# Mutating a nanobody against a bacterial HTH MarR-type domain-containing protein

Target sequence: MSEPPPEPTSIGTWAKRYYYANRAAVEAVLRPHGLGSTQWAVLYELTTSGPTSQRDLGRVLHIERASLSGVVATLVRKGLVEQTPSETDQRQRLVMLTDAGRSVWKKLPDPFAEVRTVALEGVDAGEVATAIRVLERATAQVERHSFG

Starting nanobody, numbered sequentially along the chain: QVQLVESGGGPVEAGGSLRLSCAASGRTFSDYNVAWFRQAPGKEREFLSVLKVLILSISIADSVKGRFTMSRDPAKITVYLQMNGLKPEDTAVYYCAAVDPNSRGSLRDPDNYKDWGQGTQVTVSS

Folding the sequences together gives this model.
Amino acid sequence: MSEPPPEPTSIGTWAKRYYYANRAAVEAVLRPHGLGSTQWAVLYELTTSGPTSQRDLGRVLHIERASLSGVVATLVRKGLVEQTPSETDQRQRLVMLTDAGRSVWKKLPDPFAEVRTVALEGVDAGEVATAIRVLERATAQVERHSFG
Amino acid sequence: QVQLVESGGGPVEAGGSLRLSCAASGRTFSDYNVAWFRQAPGKEREFLSVLKVLILSISIADSVKGRFTMSRDPAKITVYLQMNGLKPEDTAVYYCAAVDPNSRGSLRDPDNYKDWGQGTQVTVSS
């Protein structure tokens, strides 16, 4: 008796589906505040780490230079951040929050927490912890392996 | 609330390397921003690095950038501080600390962390 063909794994499919659902929900939470999710991530980084160069923002947030430059320019136009020359490297400009940016940040919801509350309503905490461990380990193993 | 235990400290000669570990009990590190600090005798705690769980980013203090790196082993719920090119001025007690990711203040400020390990001593001889 032959074995049935292997089932395709659904972990990658469902991770992708959740990623897009989560992203859309975060955008929806932020929309009444006039912000996108990348703008929020920049404000979060500046709040938690202080003034940061565009190079470091791109590296930390895993965003290409051209895309980040546009996001930063938009935040400058909104008056939420400003750029100033670095004291240690005059070729680099530091991005930092303005007083208006700090004020807006204090009033913003935490979009990830809001979406997480909805997404995980009624879900056992142990199941959530297991799902996170599985995804983290699988990601690390795939990244470590040489597929050519 | 999480209980933290640092390990991997000890004596090391200048130019040498050490890898510090921070292990958690109870809840996983996936629910926390986790940072490394150090405190030399007579000085305030100094920020070294932080892993920010909401955006999966690592920030490292300029004073140790290029020499220290932070990483996490997702299989063991452990964070590491790899310290290379050690100098006598790196002599300190090294602490890991954790805080709820909903914290909205600076993660470079030790006063914003609620859970601390007991520390591990690093002594760098010339």

All structures and binding effects described here come from computed models, not measurements.

## K52W, L54Y, I55F and S57W

In the nanobody's CDR2, Lys52 forms a salt bridge with target Glu45 and hydrogen bonds with target Thr48 and Ser49. Leu54 and Ile55 rest against target Tyr44, and Ser57 against target Val60. Under these mutations, predicted affinity falls sharply. No reliable bound structure emerges. Four aromatic rings may crowd the loop, and tryptophan cannot replace lysine's charge.

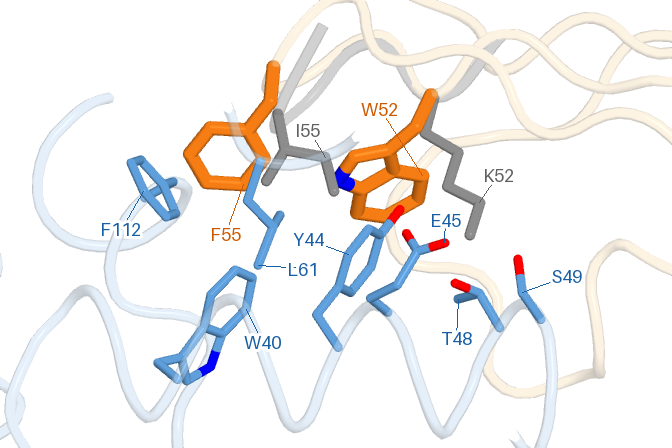
K52W and I55F overlaid on the starting pose near target Tyr44 and Glu45, with old side chains gray, new ones orange and target residues blue. Only one of the repeated predictions is pictured each time, with dashes for its possible hydrogen bonds; only those that persist from model to model count as bonds in the text.

## L54A, I58L, S106N and L107I

CDR2's Leu54 contacts target Tyr44, while Ile58 has no stable partner. In CDR3, Ser106 grazes target Thr47 and Thr48, and Leu107 lies against that Thr48, their backbones hydrogen bonded. Per the model, binding moves steeply downward. The complex cannot be placed with confidence. Lost hydrophobic surface at 54 or branching near the backbone at 107 could be responsible.

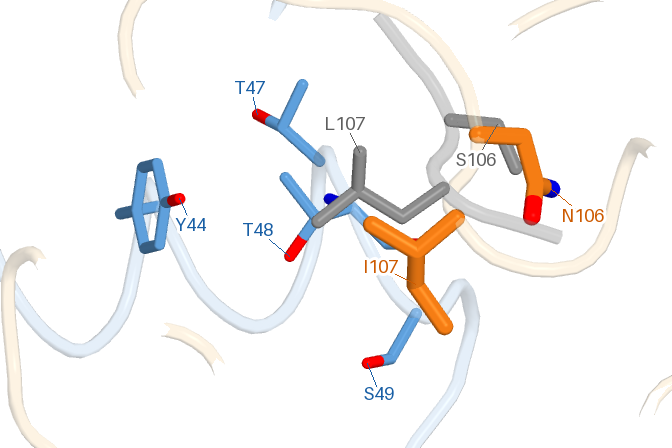
L107I and S106N beside target Thr47, Thr48 and Ser49.

## L56D and S57T

CDR2's Leu56 brushes target His62, and Ser57 contacts target Val60. The predicted result is a setback. Thr57 keeps its contact, while Asp56 finds no partner. Binder Leu54 and Ile55 gain target Trp40 and Ala41, respectively, so the contacts do not explain the decline.

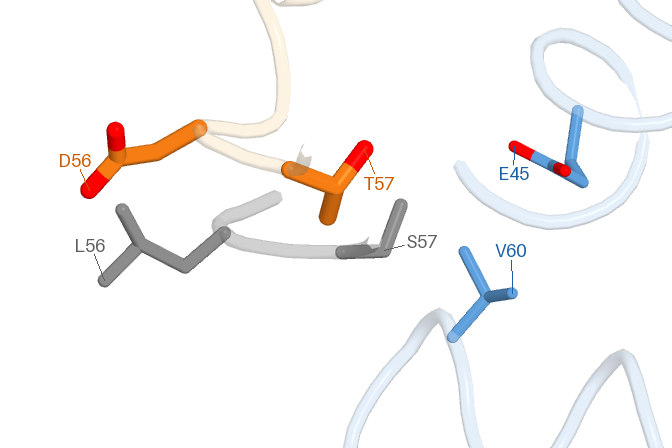
S57T and L56D with target Glu45 and Val60.

## S30M, I55L, S59E and S106T

Ser30 in CDR1 contacts target Ile132. Binder Ile55 meets target Tyr44, Ser59 hydrogen bonds to target Ser49, and Ser106 skims target Thr47 and Thr48. Against the current lead, still the starting nanobody, this candidate's modelled hold is neither firmer nor looser. Met30 adds target Glu136, Leu55 adds target Ala41, and Glu59 keeps the hydrogen bond. Binder Asn33 loses its bond to target Tyr44, perhaps offsetting the gains.

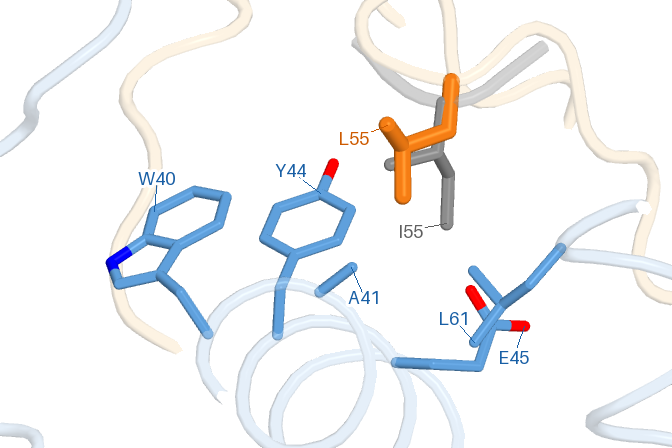
I55L among target Trp40, Ala41, Tyr44 and Leu61.

## S30E, L56F, S106L and R108W

Binder Ser30 contacts target Ile132, while Leu56 and Ser106 make only glancing contacts. CDR3's Arg108 lies against target Ser49 and hydrogen bonds to its backbone. The model points to a probable impairment. Leu106 now meets target Ser49, and Trp108 keeps the backbone bond, but Glu30 only grazes the surface. Hydrogen bonds from binder Ser59 to target Ser49 and binder Arg104 to target Leu108 disappear, suggesting that the bulkier residues disturb their neighbors.

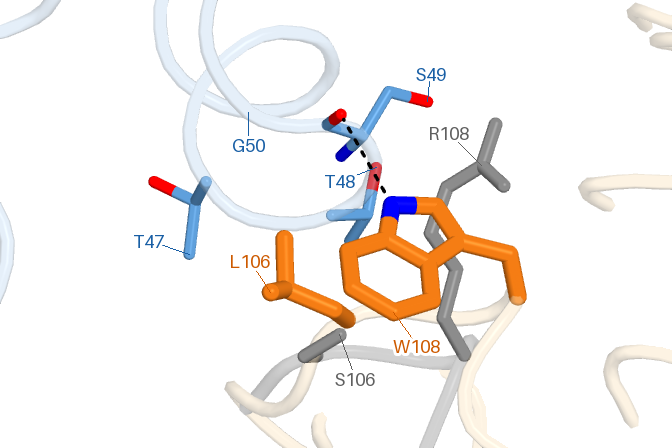
S106L and R108W beside target Thr48, Ser49 and Gly50.

## L56Y and L107A

Binder Leu56 sits at the edge of target His62, and Leu107 holds target Thr48 through packing and a backbone bond. Calculations indicate that this pair disfavors complex formation. Tyr56 gains a backbone hydrogen bond with target His62, and Ala107 retains both interactions. Alanine buries less surface than leucine, which may matter, but the contacts show no clear cause.

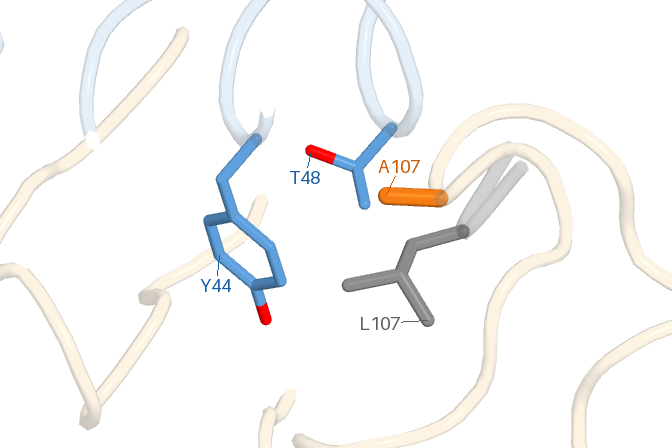
L107A near target Tyr44 and Thr48.

## I55G and I58T

In CDR2, Ile55 leans on target Tyr44, and Ile58 has no lasting contact. Under these mutations, predicted affinity holds steady, and the lead is unchanged. Neither new residue engages the target, and binder Asn33 loses its hydrogen bond. Binder Leu54, however, reaches target Trp40 and Phe112, possibly compensating for the missing isoleucine.

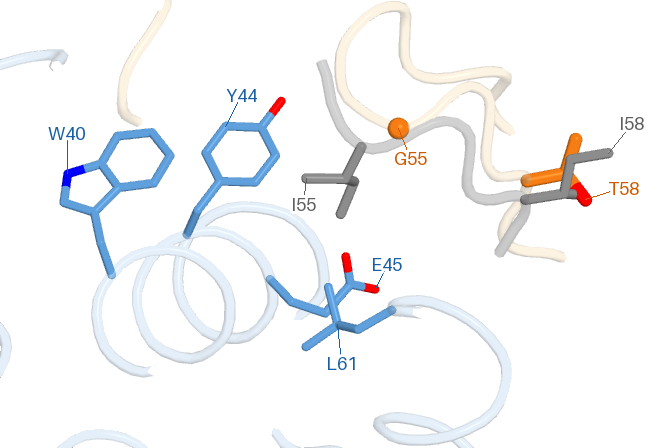
I55G and I58T with target Trp40, Tyr44 and Leu61.

## S57T, I58R, N102D and S106N

Binder Ser57 contacts target Val60, and Ile58 has no partner. CDR3's Asn102 skims target Asp110, Ala113 and Arg116, while Ser106 skims target Thr47 and Thr48. Per the model, binding moves upward, and this candidate becomes the current lead.

Thr57 now hydrogen bonds to target Glu45, a hydroxyl pairing well with a carboxylate. Binder Leu54 gains target Trp40 and Phe112, and Ile55 gains target Ala41. Together these may outweigh the loss of binder Asn33's bond and Asp102's proximity to the similarly charged target Asp110. Arg58 and Asn106 stay peripheral. S57T made no such bond alongside L56D, so its effect seems to depend on context.

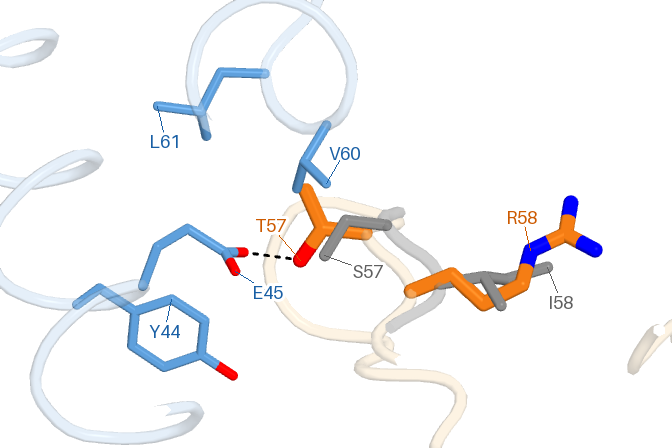
S57T and I58R near target Glu45 and Val60.

## T57P, N106D, L107F and R108G

Binder Thr57 bonds to target Glu45. Asn106 skirts target residues 47 to 50, while Leu107 and Arg108 bond to the backbones of target Thr48 and Ser49. The predicted result is a major setback. No dependable binding arrangement remains. Proline removes a hydroxyl and constrains CDR2 just as three consecutive CDR3 residues change, so both loops may be disrupted.

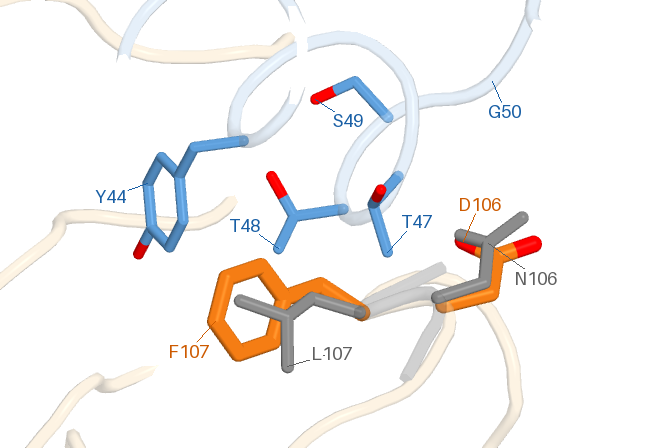
L107F and N106D overlaid on the lead's pose near target Thr47, Thr48 and Ser49.

## G105L and N106S

CDR3's Gly105 and Asn106 both lie loosely beside target Thr47 and Thr48. Judged against the current lead, the candidate's predicted grip is about the same, so neither mutation is kept. Leu105 and Ser106 remain just as peripheral, which probably explains the tolerance.

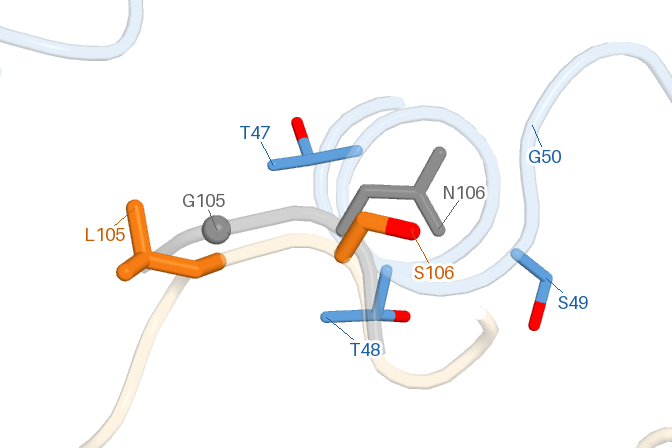
N106S and G105L alongside target Thr47 and Thr48.

## I55F, G105R, N106R and L107Q

Binder Ile55 now contacts target Ala41, Tyr44 and Phe112. Gly105 and Asn106 sit at the rim, and Leu107 holds target Thr48. The model suggests a probable wash, leaving the lead in place. Phe55 extends to target Trp40 and Leu61, Gln107 preserves leucine's interactions, and both new arginines stay marginal. Binder Lys52 and Arg108 lose packing contacts. Any benefit from the ring may be cancelled by the CDR3 changes.

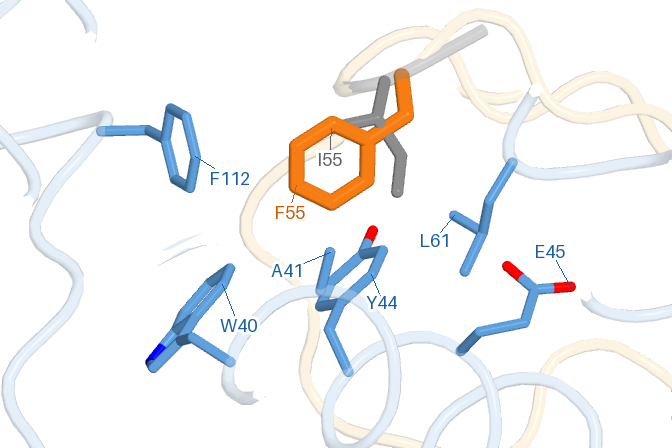
I55F among target Trp40, Ala41, Tyr44, Leu61 and Phe112.

## V53Q and I55F

CDR2's Val53 has no stable partner, while Ile55 meets target Ala41, Tyr44 and Phe112. Calculations indicate that this pair favors complex formation, and it is carried forward.

Phe55 again adds target Trp40 and Leu61, its broad nonpolar ring suiting this aromatic, hydrophobic patch. Binder Arg104 gains a backbone hydrogen bond with target Trp105, although Lys52 and Thr57 lose some packing. Gln53 stays clear of the target, making phenylalanine the likelier contributor, but an indirect effect on loop shape remains possible.

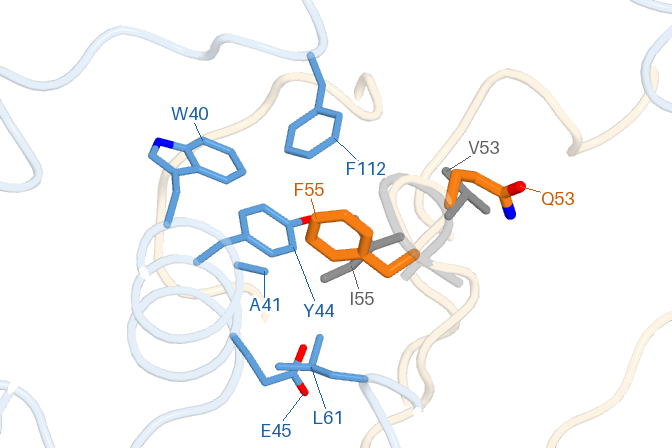
I55F and V53Q with target Trp40, Tyr44, Leu61 and Phe112.

## T57S and P101M

Binder Thr57 bonds to target Glu45 and contacts target Val60, while CDR3's Pro101 only brushes target Tyr44. Under these mutations, predicted affinity goes up, giving a new lead. Ser57 preserves both interactions, so threonine's methyl group appears dispensable. Met101 reaches target Arg116. Its long, flexible side chain can lie along arginine's hydrocarbon stem, a plausible source of the gain, though the mutations are not tested separately.

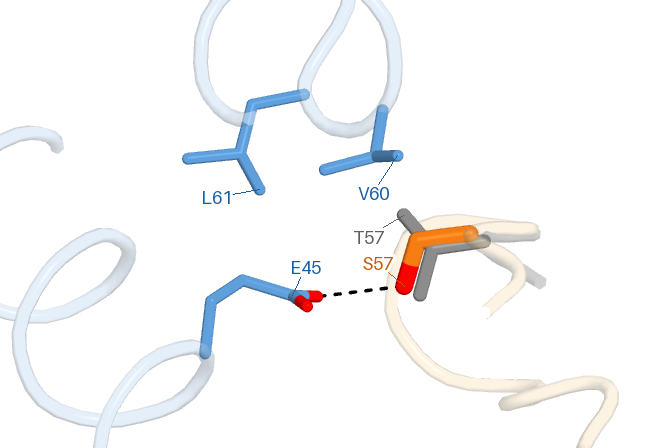
T57S near target Glu45, Val60 and Leu61.

## F55Y, L56N, R58E and S59G

Binder Phe55 occupies the hydrophobic patch around target Trp40, and Leu56 has no steady contact. Arg58 and Ser59 graze target Val60 and Ser49, respectively. Per the model, binding moves downward from the current lead. Tyr55 loses target Trp40, Gly59 loses contact, and binder Ser57 no longer bonds to target Glu45. A new salt bridge from framework Lys76 to target Glu136 evidently does not compensate. Tyrosine's hydroxyl may suit the patch poorly, or the other mutations may shift the loop.

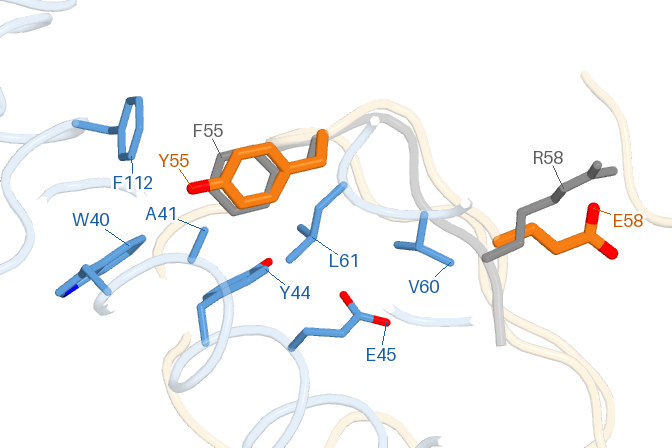
F55Y and R58E with target Trp40, Tyr44, Val60 and Phe112.

## M101N, R104I, G105T and R108L

In CDR3, Met101 contacts target Arg116, and Gly105 is peripheral. Arg104 bonds to the backbones of target Trp105 and Leu108, and Arg108 to that of target Ser49. The predicted result is a setback. Asn101 loses contact, while Thr105 stays marginal. Ile104 settles against target Tyr44, Trp105 and Asp110, and binder Leu108 against target Ser49. Neither side chain can donate hydrogen bonds, and their packing seems a poor substitute.

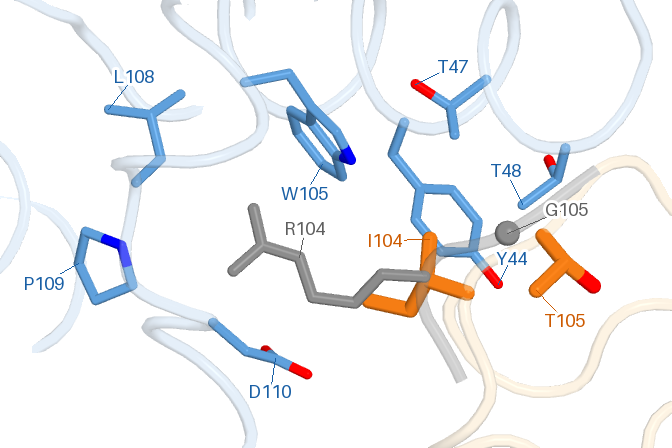
R104I and G105T near target Tyr44, Trp105, Leu108 and Asp110.

## F55I and L107D

Binder Phe55 spans the hydrophobic patch, and Leu107 holds target Thr48. Judged against the current lead, this candidate's modelled hold is much looser. Ile55 keeps only target Tyr44 and Leu61. Asp107 retains its Thr48 interactions and adds a bond to target Ser49, but binder Arg104 loses its bond to the backbone of target Trp105. Reduced hydrophobic contact and the cost of stripping water from aspartate may both contribute.

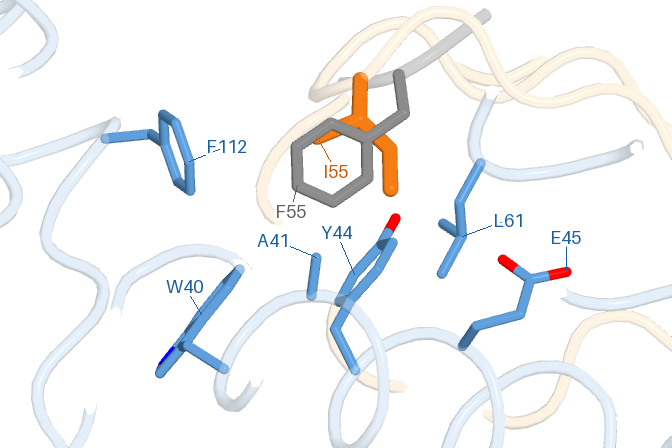
F55I among target Trp40, Tyr44, Leu61 and Phe112.

## The final design

The best design is the lead obtained with T57S and P101M. It carries V53Q, I55F, I58R, P101M, N102D and S106N, with position 57 back to serine. Its modelled interface is confident, and its predicted binding is far better than the starting nanobody's.

Final sequence: QVQLVESGGGPVEAGGSLRLSCAASGRTFSDYNVAWFRQAPGKEREFLSVLKQLFLSRSIADSVKGRFTMSRDPAKITVYLQMNGLKPEDTAVYYCAAVDMDSRGNLRDPDNYKDWGQGTQVTVSS

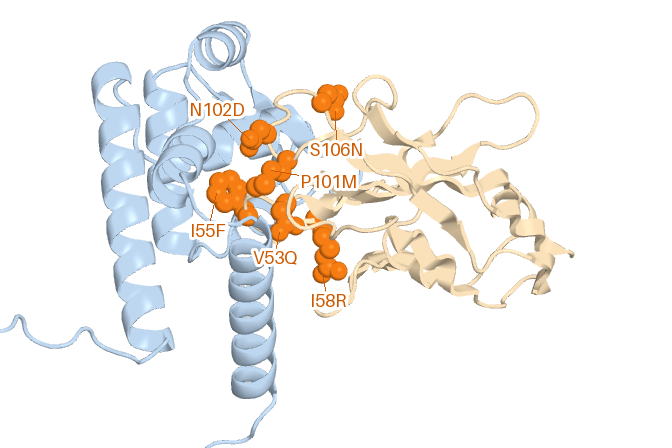
The final complex, with the target pale blue, the nanobody pale orange and side chains that differ from the start as orange spheres.

## What this target wants from a binder

The predictions favor hydrophobic CDR2 side chains, leucine at 54 and phenylalanine at 55, against target Trp40, Ala41, Tyr44, Leu61 and Phe112. Beside them, target Glu45 pairs with a positive charge at binder position 52 and a small hydroxyl side chain at 57.

In CDR3, they favor Arg104 and Arg108 as donors to the target backbone, and Leu107 against target Thr48, although glutamine there appears tolerable. Met101 and Asp102 meet target Arg116 through packing and a salt bridge, respectively. Framework Lys65 and Arg72 add salt bridges to target Asp56 and Glu136. Binder positions 58, 105 and 106 seem more permissive.

The models argue against crowding CDR2 with several aromatic rings, replacing the two CDR3 arginines with nonpolar residues, or putting alanine or aspartate at 107. Every candidate that replaces binder Leu56 also fares worse, despite its scant contact. Because all these mutations come in groups, each warning rests on combinations and remains uncertain for any single residue.